Design review of a nanobody against Limulus CB1 cannabinoid receptor-interacting protein 1-like

The site offered mostly strand surface, where small polar side chains and glycines lay among a few hydrophobic and charged residues. The chemical problem was to cover such a mixed face closely without leaving buried polar groups unpaired. The target was CB1 cannabinoid receptor-interacting protein 1-like isoform X1 from Limulus polyphemus, possibly a single domain of it. Every structure and outcome here was computed, and none rests on a binding measurement.

Target sequence: MEKNNFKVMLYIKKDTENEQVFFKTDGQRFSTDKTIKLTVDTSYGFSVITRPPQIIQNISVMGTNVNTTEMTGDSSSLTYTFSWPSTGTQLTTKGKRDILPVVLEVKDNGSLTMNLQIKFYKLEDKQHYTWGTPLNHIEFECESKSGTSFVDIVKQTYR

Starting nanobody (VHH), 121 residues: QVQLQESGGGLVQAGGSLRLSCAASGTTVRSNLVGWYRQAPGKEREFVAAILPFGVTLYADSVKGRFTISRDNAKNTVYLQMNSLKPEDTAVYYCAVNERRRGPTPAPTYWGQGTQVTVSS

This is the structural model for those sequences.
Amino acid sequence: MEKNNFKVMLYIKKDTENEQVFFKTDGQRFSTDKTIKLTVDTSYGFSVITRPPQIIQNISVMGTNVNTTEMTGDSSSLTYTFSWPSTGTQLTTKGKRDILPVVLEVKDNGSLTMNLQIKFYKLEDKQHYTWGTPLNHIEFECESKSGTSFVDIVKQTYR
Amino acid sequence: QVQLQESGGGLVQAGGSLRLSCAASGTTVRSNLVGWYRQAPGKEREFVAAILPFGVTLYADSVKGRFTISRDNAKNTVYLQMNSLKPEDTAVYYCAVNERRRGPTPAPTYWGQGTQVTVSS
């Protein structure tokens, strides 16, 4: 069975004012170790970089397709950017976390699902949503096999 | 029509610094991927740095920590601050814009004419 290995780097920034997104370590209290801190009613810019280059035929966030721009950075990667508004999301309930599915349809490899663990804050709660570690990107080490319709994430690293 | 004008190149001693500028017209630097590339004699053009529409910056491993890309949206200009320069940084440096486009068609790339950077040992 032939394998294809690639990396996906996911960047998340606020659309306006180029403000940083933060994450915190929750340990084993929730589905995953790390929680990304976002605010409601906010437009976020996503950048998806594949290395080596992968053609992404479609991206969806919470089941809704997004309009992407494909860009060429260097010969070893492809970059896709899109905006995602958190309009319509609710504040995360105390003691809980939300999951934001980001799904990439990768040509010749199948579906890659990145389930992001999120806490959604009020816009005014800056003290809390800026507490933690600044997020540069999340690195996903990915693997697919001939004859399957999905991509496995074999390692995920917050940077 | 998209035009890119690089400036700021020159001769500098190893360990020195230069700041390159890329002034754009016919497109906006805020909305597009703007990158710096370089080509040394007899070598292929290689990626140096890029700034994405949302302010994400990317660097080649060979320049990470020494070079900083930035932009001034009001002047429609992108900068490359090059510190701790080494002789191996000697190249013609090109500014390029990938215009943001919707859909599956690859974004077109526009290139400047280049500016020479020479680092003496």
């Amino acid at each position: 069975m032939e394998k294809n290995n690639f990396k996906v780097m996911l960047y998340i920034k606020k659309d306006t004012e180029n403000e940083q997104v933060f994450f915190k370590t929750d340990g084993q209290r929730f589905s995953t170790d790390k929680t990304i801190k976002l605010t409601v009613d906010t437009s976020y810019g996503f950048s998806v970089i594949t290395r080596p280059p992968q053609i992404i035929q479609n991206i969806s966030v919470m089941g809704t397709n997004v309009n992407t721009t494909e860009m060429t950075g260097d010969s070893s990667s492809l970059t896709y950017t899109f905006s995602w508004p958190s309009t319509g999301t609710q504040l995360t309930t105390k003691g809980k976390r939300d999951i934001l599915p980001v799904v990439l349809e990768v040509k010749d490899n199948g579906s890659l699902t990145m389930n992001l663990q999120i806490k959604f804050y009020k816009l005014e709660d800056k003290q809390h949503y800026t507490w933690g570690t600044p997020l540069n990107h999340i690195e996903f080490e990915c693997e697919s096999k001939s004859g399957t319709s999905f991509v496995d994430i074999v390692k995920q690293t917050y940077r | 029509q998209v035009q890119l004008q690089e400036s700021g190149g020159g001769l500098v001693q190893a360990g020195g610094s230069l700041r390159l500028s890329c002034a754009a017209s016919g497109t906006t630097v805020r909305s597009n991927l703007v990158g710096w590339y370089r080509q040394a004699p007899g070598k292929e053009r290689e990626f140096v740095a890029a700034i994405l529409p949302f302010g994400v910056t990317l660097y080649a491993d060979s320049v990470k920590g020494r070079f900083t890309i930035s932009r001034d949206n009001a002047k429609n200009t992108v900068y490359l601050q090059m510190n701790s320069l080494k002789p191996e940084d000697t190249a013609v440096y090109y500014c390029a814009v990938n215009e943001r486009r919707r859909g599956p068609t690859p974004a077109p790339t526009y290139w400047g004419q280049g500016t020479q950077v020479t680092v003496s040992s």

Numbering runs sequentially along each chain, with no antibody scheme applied. All mutations were in the binder, and each mutant was built on, and compared with, the best design so far.

At the start, binder L33 (CDR1) and P53 (CDR2) lay against target M71. Also in CDR2, F54 rested on target D15, G45 and F82, V56 on Y11 and K13, L52 on T79, and L58 on I49. The framework reached target G73 and D74.

Mutant 1. The R100P, R101K variant was predicted to bind more avidly than the starting design. Both CDR3 arginines had only grazed the target. P100 now rested on target T69, while K101 formed a salt bridge and a backbone-to-backbone hydrogen bond with target E70. Pairing with the target's backbone may have anchored the loop, although neither mutation was tested alone. Both were carried forward.

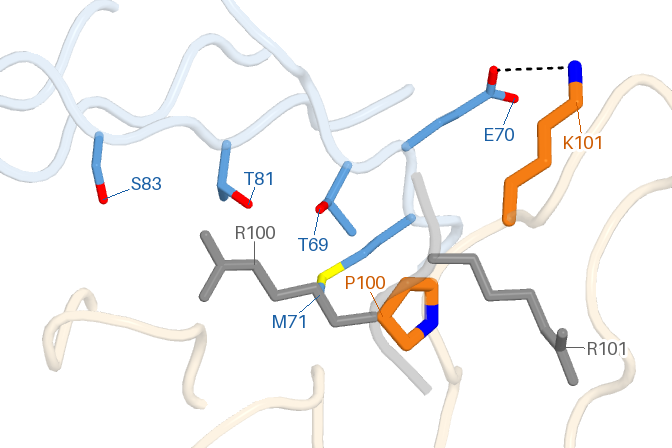
R100P and R101K near target T69, E70 and M71, with old side chains in gray, new ones in orange and target residues in blue. Dashes in these pictures mark polar contacts in a single prediction; only those that persist from model to model count as bonds in the text.

Mutant 2. With S31N and F54H, predicted affinity was similar to that of the best design so far. CDR1 position 31 only brushed target M71 either way. H54 kept the contact with target G45, exchanged F82 for T81 and hydrogen-bonded to D15, while binder N98 gained contact with target G73. The new polar bond may have offset the loss of a more hydrophobic ring. The pair was not kept.

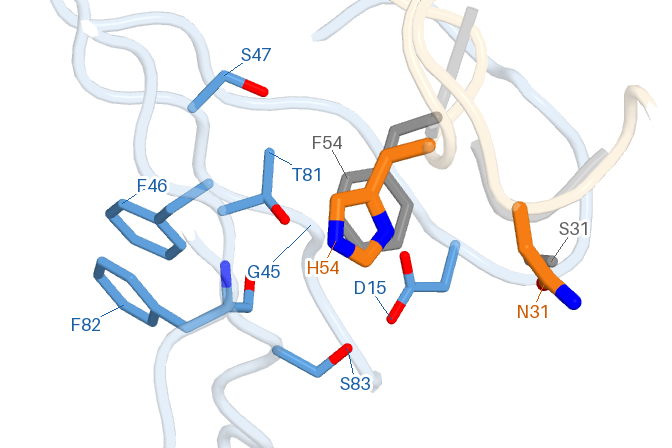
F54H and S31N, shown with target D15, G45, T81 and F82.

Mutant 3. The computed effect of N32E and F54S on binding was strongly negative. The mutant could not be placed reliably on the target, so its contacts were unknown. Serine would leave bare much of the patch that F54 had covered at target D15, G45 and F82. The charge added in CDR1, where N32 had skimmed target M71, might also have contributed. Both were discarded.

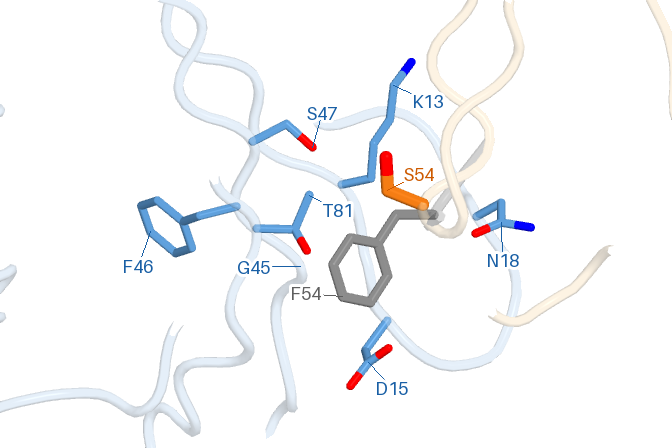
F54S laid onto the earlier design's pose, near target D15, G45 and S47.

Mutant 4. Together, N98S, A107G and P108K raised predicted affinity. In CDR3, S98 preserved the hydrogen bond that N98 had made to the backbone of target T72, but lost the packing against that residue. Positions 107 and 108 had no stable target contact before or after. The contacts did not explain the gain, which might have come from altered loop flexibility. All three were retained.

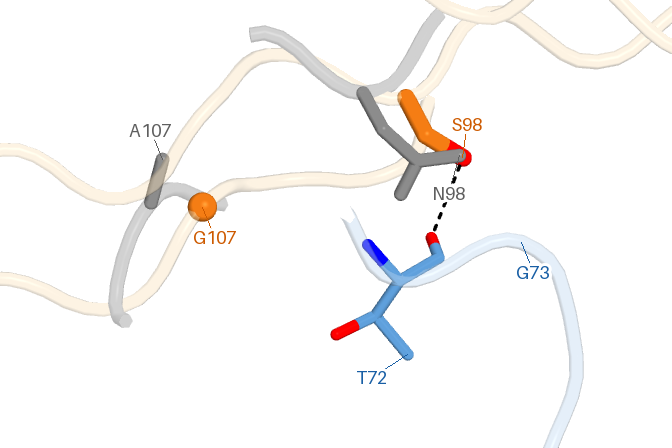
N98S and A107G, shown with target T72 and G73.

Mutant 5. In the model, S31T and L33F appeared to leave the binder better at binding the target. T31 remained at the fringe of target M71, and F33 lay on target M71 and G73, as leucine had. A flat ring may have covered the methionine and the exposed glycine backbone more fully, but its share could not be separated from that of T31. This became the best design so far.

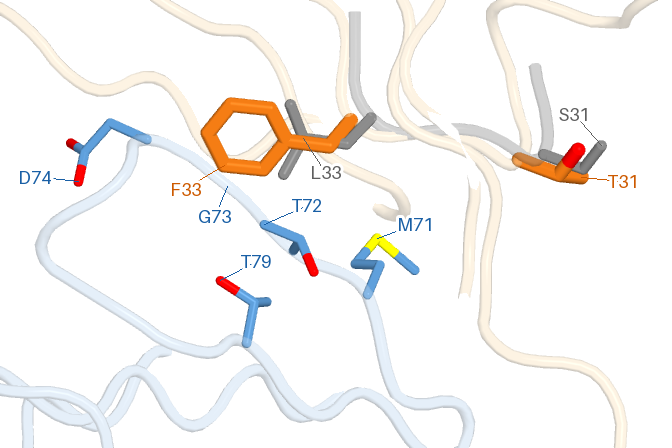
L33F and S31T near target M71, T72 and G73.

Mutant 6. The L52F, F54Y, P100H variant was expected to bind far less avidly than the best design so far. No dependable complex emerged. L52 had lightly touched target I49 and T79, F54 had occupied the G45 patch, and P100 had rested on target T69 and M71. Each replacement was larger, so crowding was plausible, though no single cause could be assigned. The set was dropped.

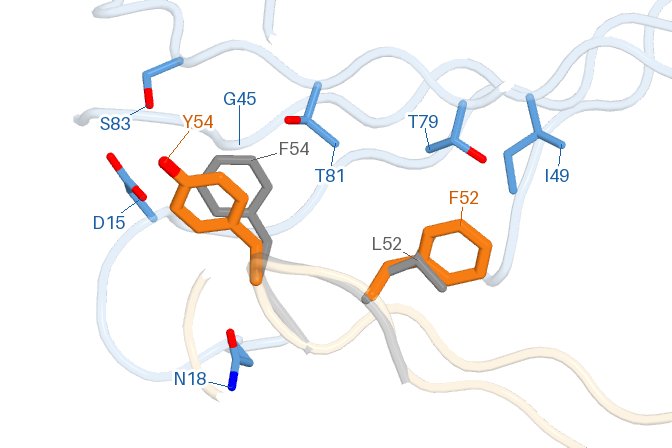
F54Y and L52F laid onto the earlier design's pose, near target D15, G45, I49 and T79.

Mutant 7. For F33I and P53K, predicted affinity was much lower. Both original residues had pressed against target M71, and the mutant's placement was uncertain. Isoleucine removed the flat ring, while lysine brought a charge toward a hydrophobic contact and released proline's restraint on CDR2. Either could have been responsible, and neither was kept.

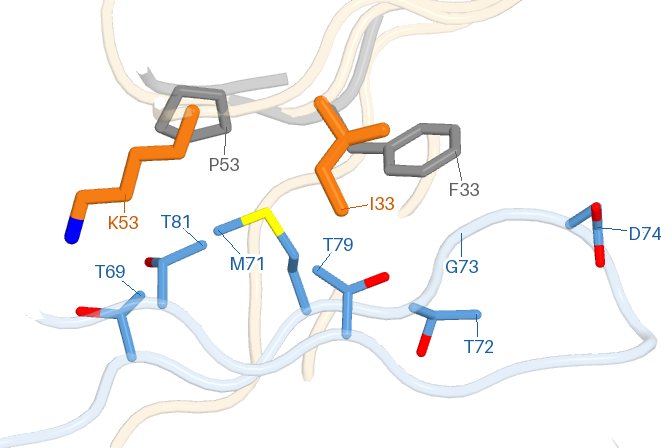
F33I and P53K laid onto the earlier design's pose, near target M71 and G73.

Mutant 8. The modelled effect of L52Y and P53L on binding was sharply negative. The binder no longer settled into a credible position. Both replacements offered more surface to bury, near target I49 and T79 for position 52 and M71 for position 53. The CDR2 turn may have lacked room for them, or may have relied on proline for its shape. The pair was set aside.

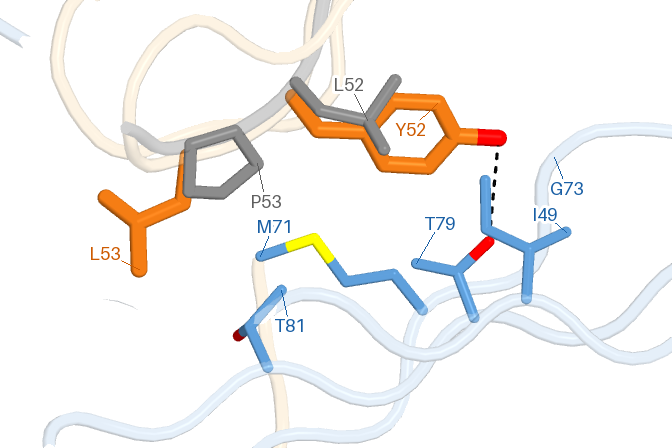
L52Y and P53L, shown with target I49, M71 and T79.

Mutant 9. Combining F33I, F54V and P100K greatly lowered predicted affinity. No trustworthy arrangement was found. The mutations removed the rings covering target G73 and G45 and put a charge where proline had met target T69 and M71. Losing that coverage was a reasonable explanation, but the three effects were confounded. None was carried forward.

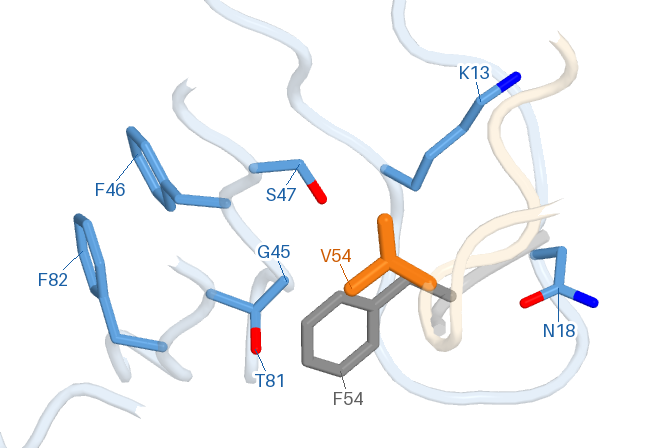
F54V laid onto the earlier design's pose, near target G45, F46 and F82.

Mutant 10. In the model, P100M appeared to leave the binder far better at binding the target. Proline had contacted target T69 and M71, whereas methionine reached across E70, M71, T72 and T81, and the binder shifted. Binder F33 and S98 gained packing on target T72, and binder E99 gained a backbone hydrogen bond to it. In exchange, F33 left target G73, P53 left M71, and the backbone bond from K101 moved from E70 to M71. A long, flexible, uncharged side chain seemed to suit this spot, perhaps by fitting against the nonpolar parts of several residues at once. M100 was adopted.

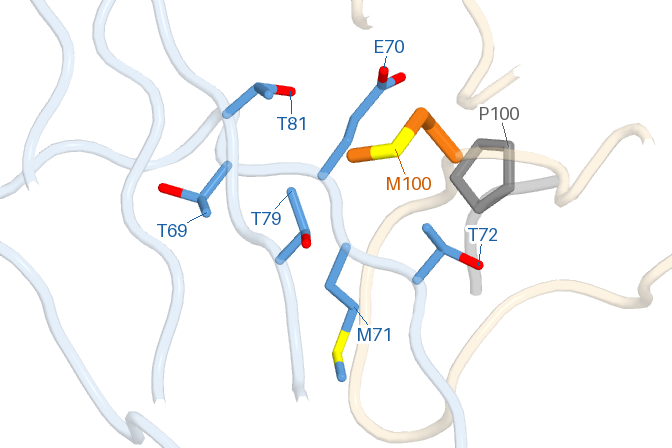
P100M among target E70, M71, T72 and T81.

Mutant 11. The L52W, R102N variant was predicted to bind much less avidly than the best design so far. Its binding geometry was unresolved. In CDR3, R102 had hydrogen-bonded to the backbone of target N67 and lain along T68, a reach that asparagine probably could not match. Tryptophan might also have crowded target S47, I49 and T79, which L52 had only skimmed. Both were rejected.

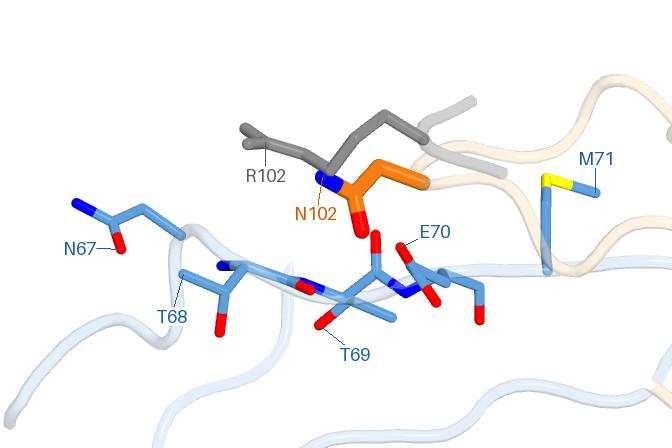
R102N laid onto the earlier design's pose, near target N67 and T68.

Mutant 12. With V56Q and M100S, computed affinity was far lower. The mutant yielded no convincing complex. Serine was presumably too short to replace methionine across target E70, M71, T72 and T81. Glutamine also put a polar group where valine had met target Y11 and K13, so the cause remained ambiguous. Neither was retained.

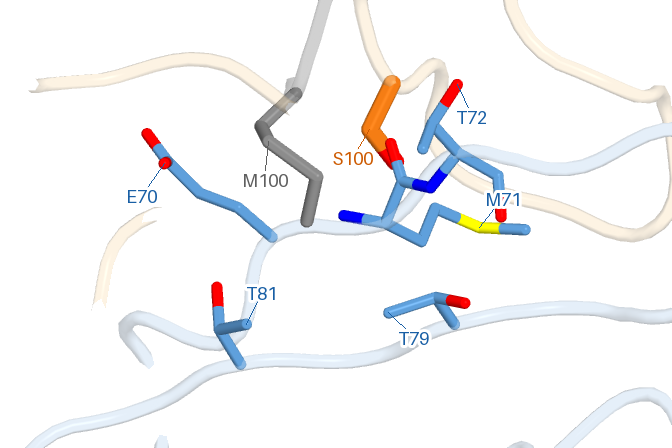
M100S laid onto the earlier design's pose, near target E70, M71, T72 and T81.

Mutant 13. The predicted effect of E99R, M100R and K101R on binding was strongly negative. The binder shifted, leaving R100 against target T69 and both R99 and R101 without lasting contacts. The backbone bonds to target T72 and M71 disappeared, as did the hold of binder R102 on target N67 and T68. New packing by binder F33 and F47 around target M71, G73 and D74 did not compensate. The run of arginines apparently disrupted the fit of CDR3 along the strand, and it was discarded.

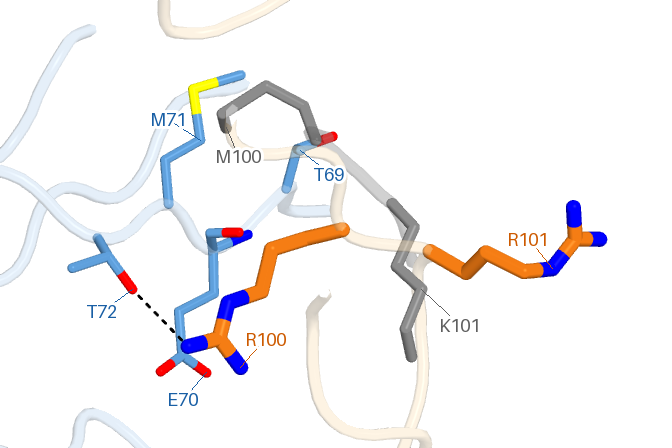
M100R and K101R near target T69, E70, M71 and T72, with the old binder laid onto the new pose.

Mutant 14. On its own, M100I greatly lowered modelled affinity. Isoleucine contacted target T69 and M71, as proline had, and did not reach T72 or T81. The backbone bonds from binder E99 and K101 were lost, along with the contact between binder P106 and target G73. Hydrophobicity alone therefore seemed insufficient, and methionine's unbranched reach probably helped seat the neighbouring backbone. M100 stayed.

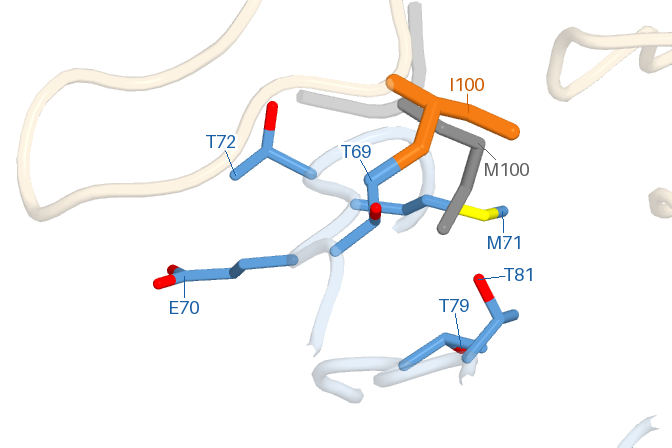
M100I, shown with target T69, M71, T72 and T81.

Mutant 15. In the model, G55S and R102G appeared to leave the binder much worse at binding the target. It could not be positioned with confidence. Glycine at 102 removed the side chain that had lain along target T68 near N67. G55 had only approached target K13 and E17, but serine might have strained the CDR2 turn. The pair was dropped.

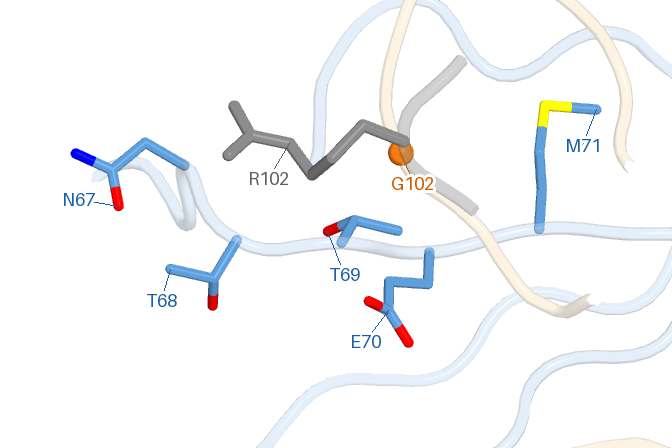
R102G laid onto the earlier design's pose, near target N67 and T68.

Mutant 16. The P53I, V56I variant was expected to bind far less avidly than the best design so far. No reliable complex was obtained. P53 had by now only brushed target S47 and T81, so any cost there may have come through loop shape. Alternatively, the extra carbon at 56 may have fitted poorly against target Y11 and K13. Neither mutation was kept.

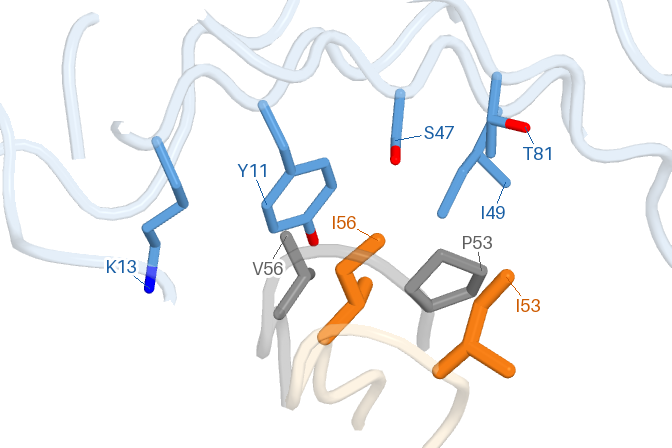
V56I and P53I near target Y11, K13, S47 and T81.

Mutant 17. For P104T, predicted affinity was much lower. The mutant's placement was uncertain, although P104 had made only glancing contact with target M71. Direct contacts did not account for the loss, which suggested that proline helped hold CDR3 in shape. P104 was retained.

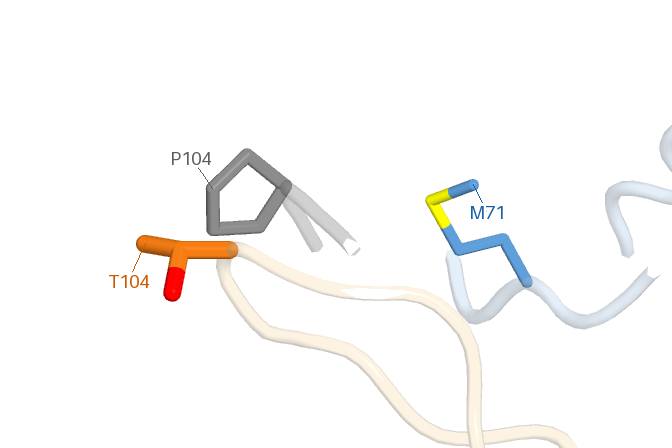
P104T laid onto the earlier design's pose, beside target M71.

Mutant 18. The computed effect of G55R on binding was severely negative. Arginine might in principle have paired with nearby target E17, but no credible complex formed. It could have been repelled by target K13, or the turn may have needed a backbone conformation that favors glycine. The latter would also fit mutant 15. G55 was left in place.

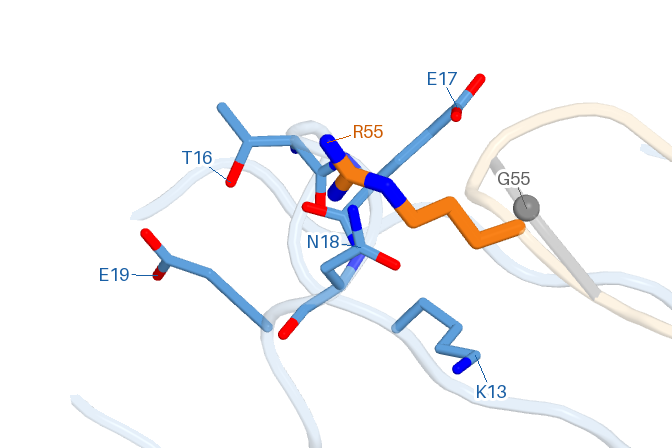
G55R laid onto the earlier design's pose, near target K13, E17 and E19.

Mutant 10 was the best design overall, with a confidently modelled interface and predicted binding far better than at the start. It carried S31T, L33F, N98S, R100M, R101K, A107G and P108K.

Final sequence: QVQLQESGGGLVQAGGSLRLSCAASGTTVRTNFVGWYRQAPGKEREFVAAILPFGVTLYADSVKGRFTISRDNAKNTVYLQMNSLKPEDTAVYYCAVSEMKRGPTPGKTYWGQGTQVTVSS

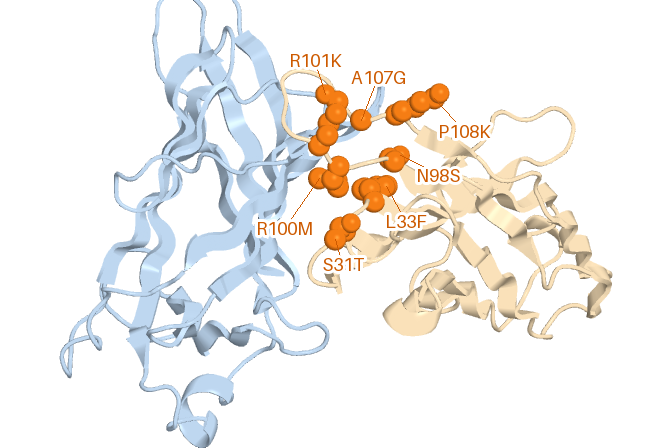
The final complex, with the target in pale blue, the binder in pale orange and side chains that differ from the start as orange spheres.

The predictions favored a CDR3 laid closely along target N67 to G73. The clearest preference was for a long, unbranched, nonpolar side chain at binder position 100, where methionine covered target E70, M71, T72 and T81. Around it, binder E99 and K101 made backbone hydrogen bonds to target T72 and M71, R102 reached N67 and T68, and S98 and P106 added packing.

Elsewhere, the favored design placed an aromatic F33 on target T72 and T79, and another ring, F54, over D15, G45 and F82. Histidine appeared tolerable at 54 in the one pairing tried. Aliphatic V56 and L58 covered target Y11, K13 and I49. Framework R71 and N73 formed a salt bridge and a hydrogen bond with target E17, although neither was varied.

The predictions most directly disfavored isoleucine at 100, threonine at 104 and arginine at 55. Evidence from combined mutations also argued, less firmly, against enlarging L52, replacing P53 or V56, removing the rings at 33 and 54, shortening R102, or filling positions 99 to 101 with arginine. Lightly contacting prolines and glycine appeared worth preserving, probably for the loop shapes they supported.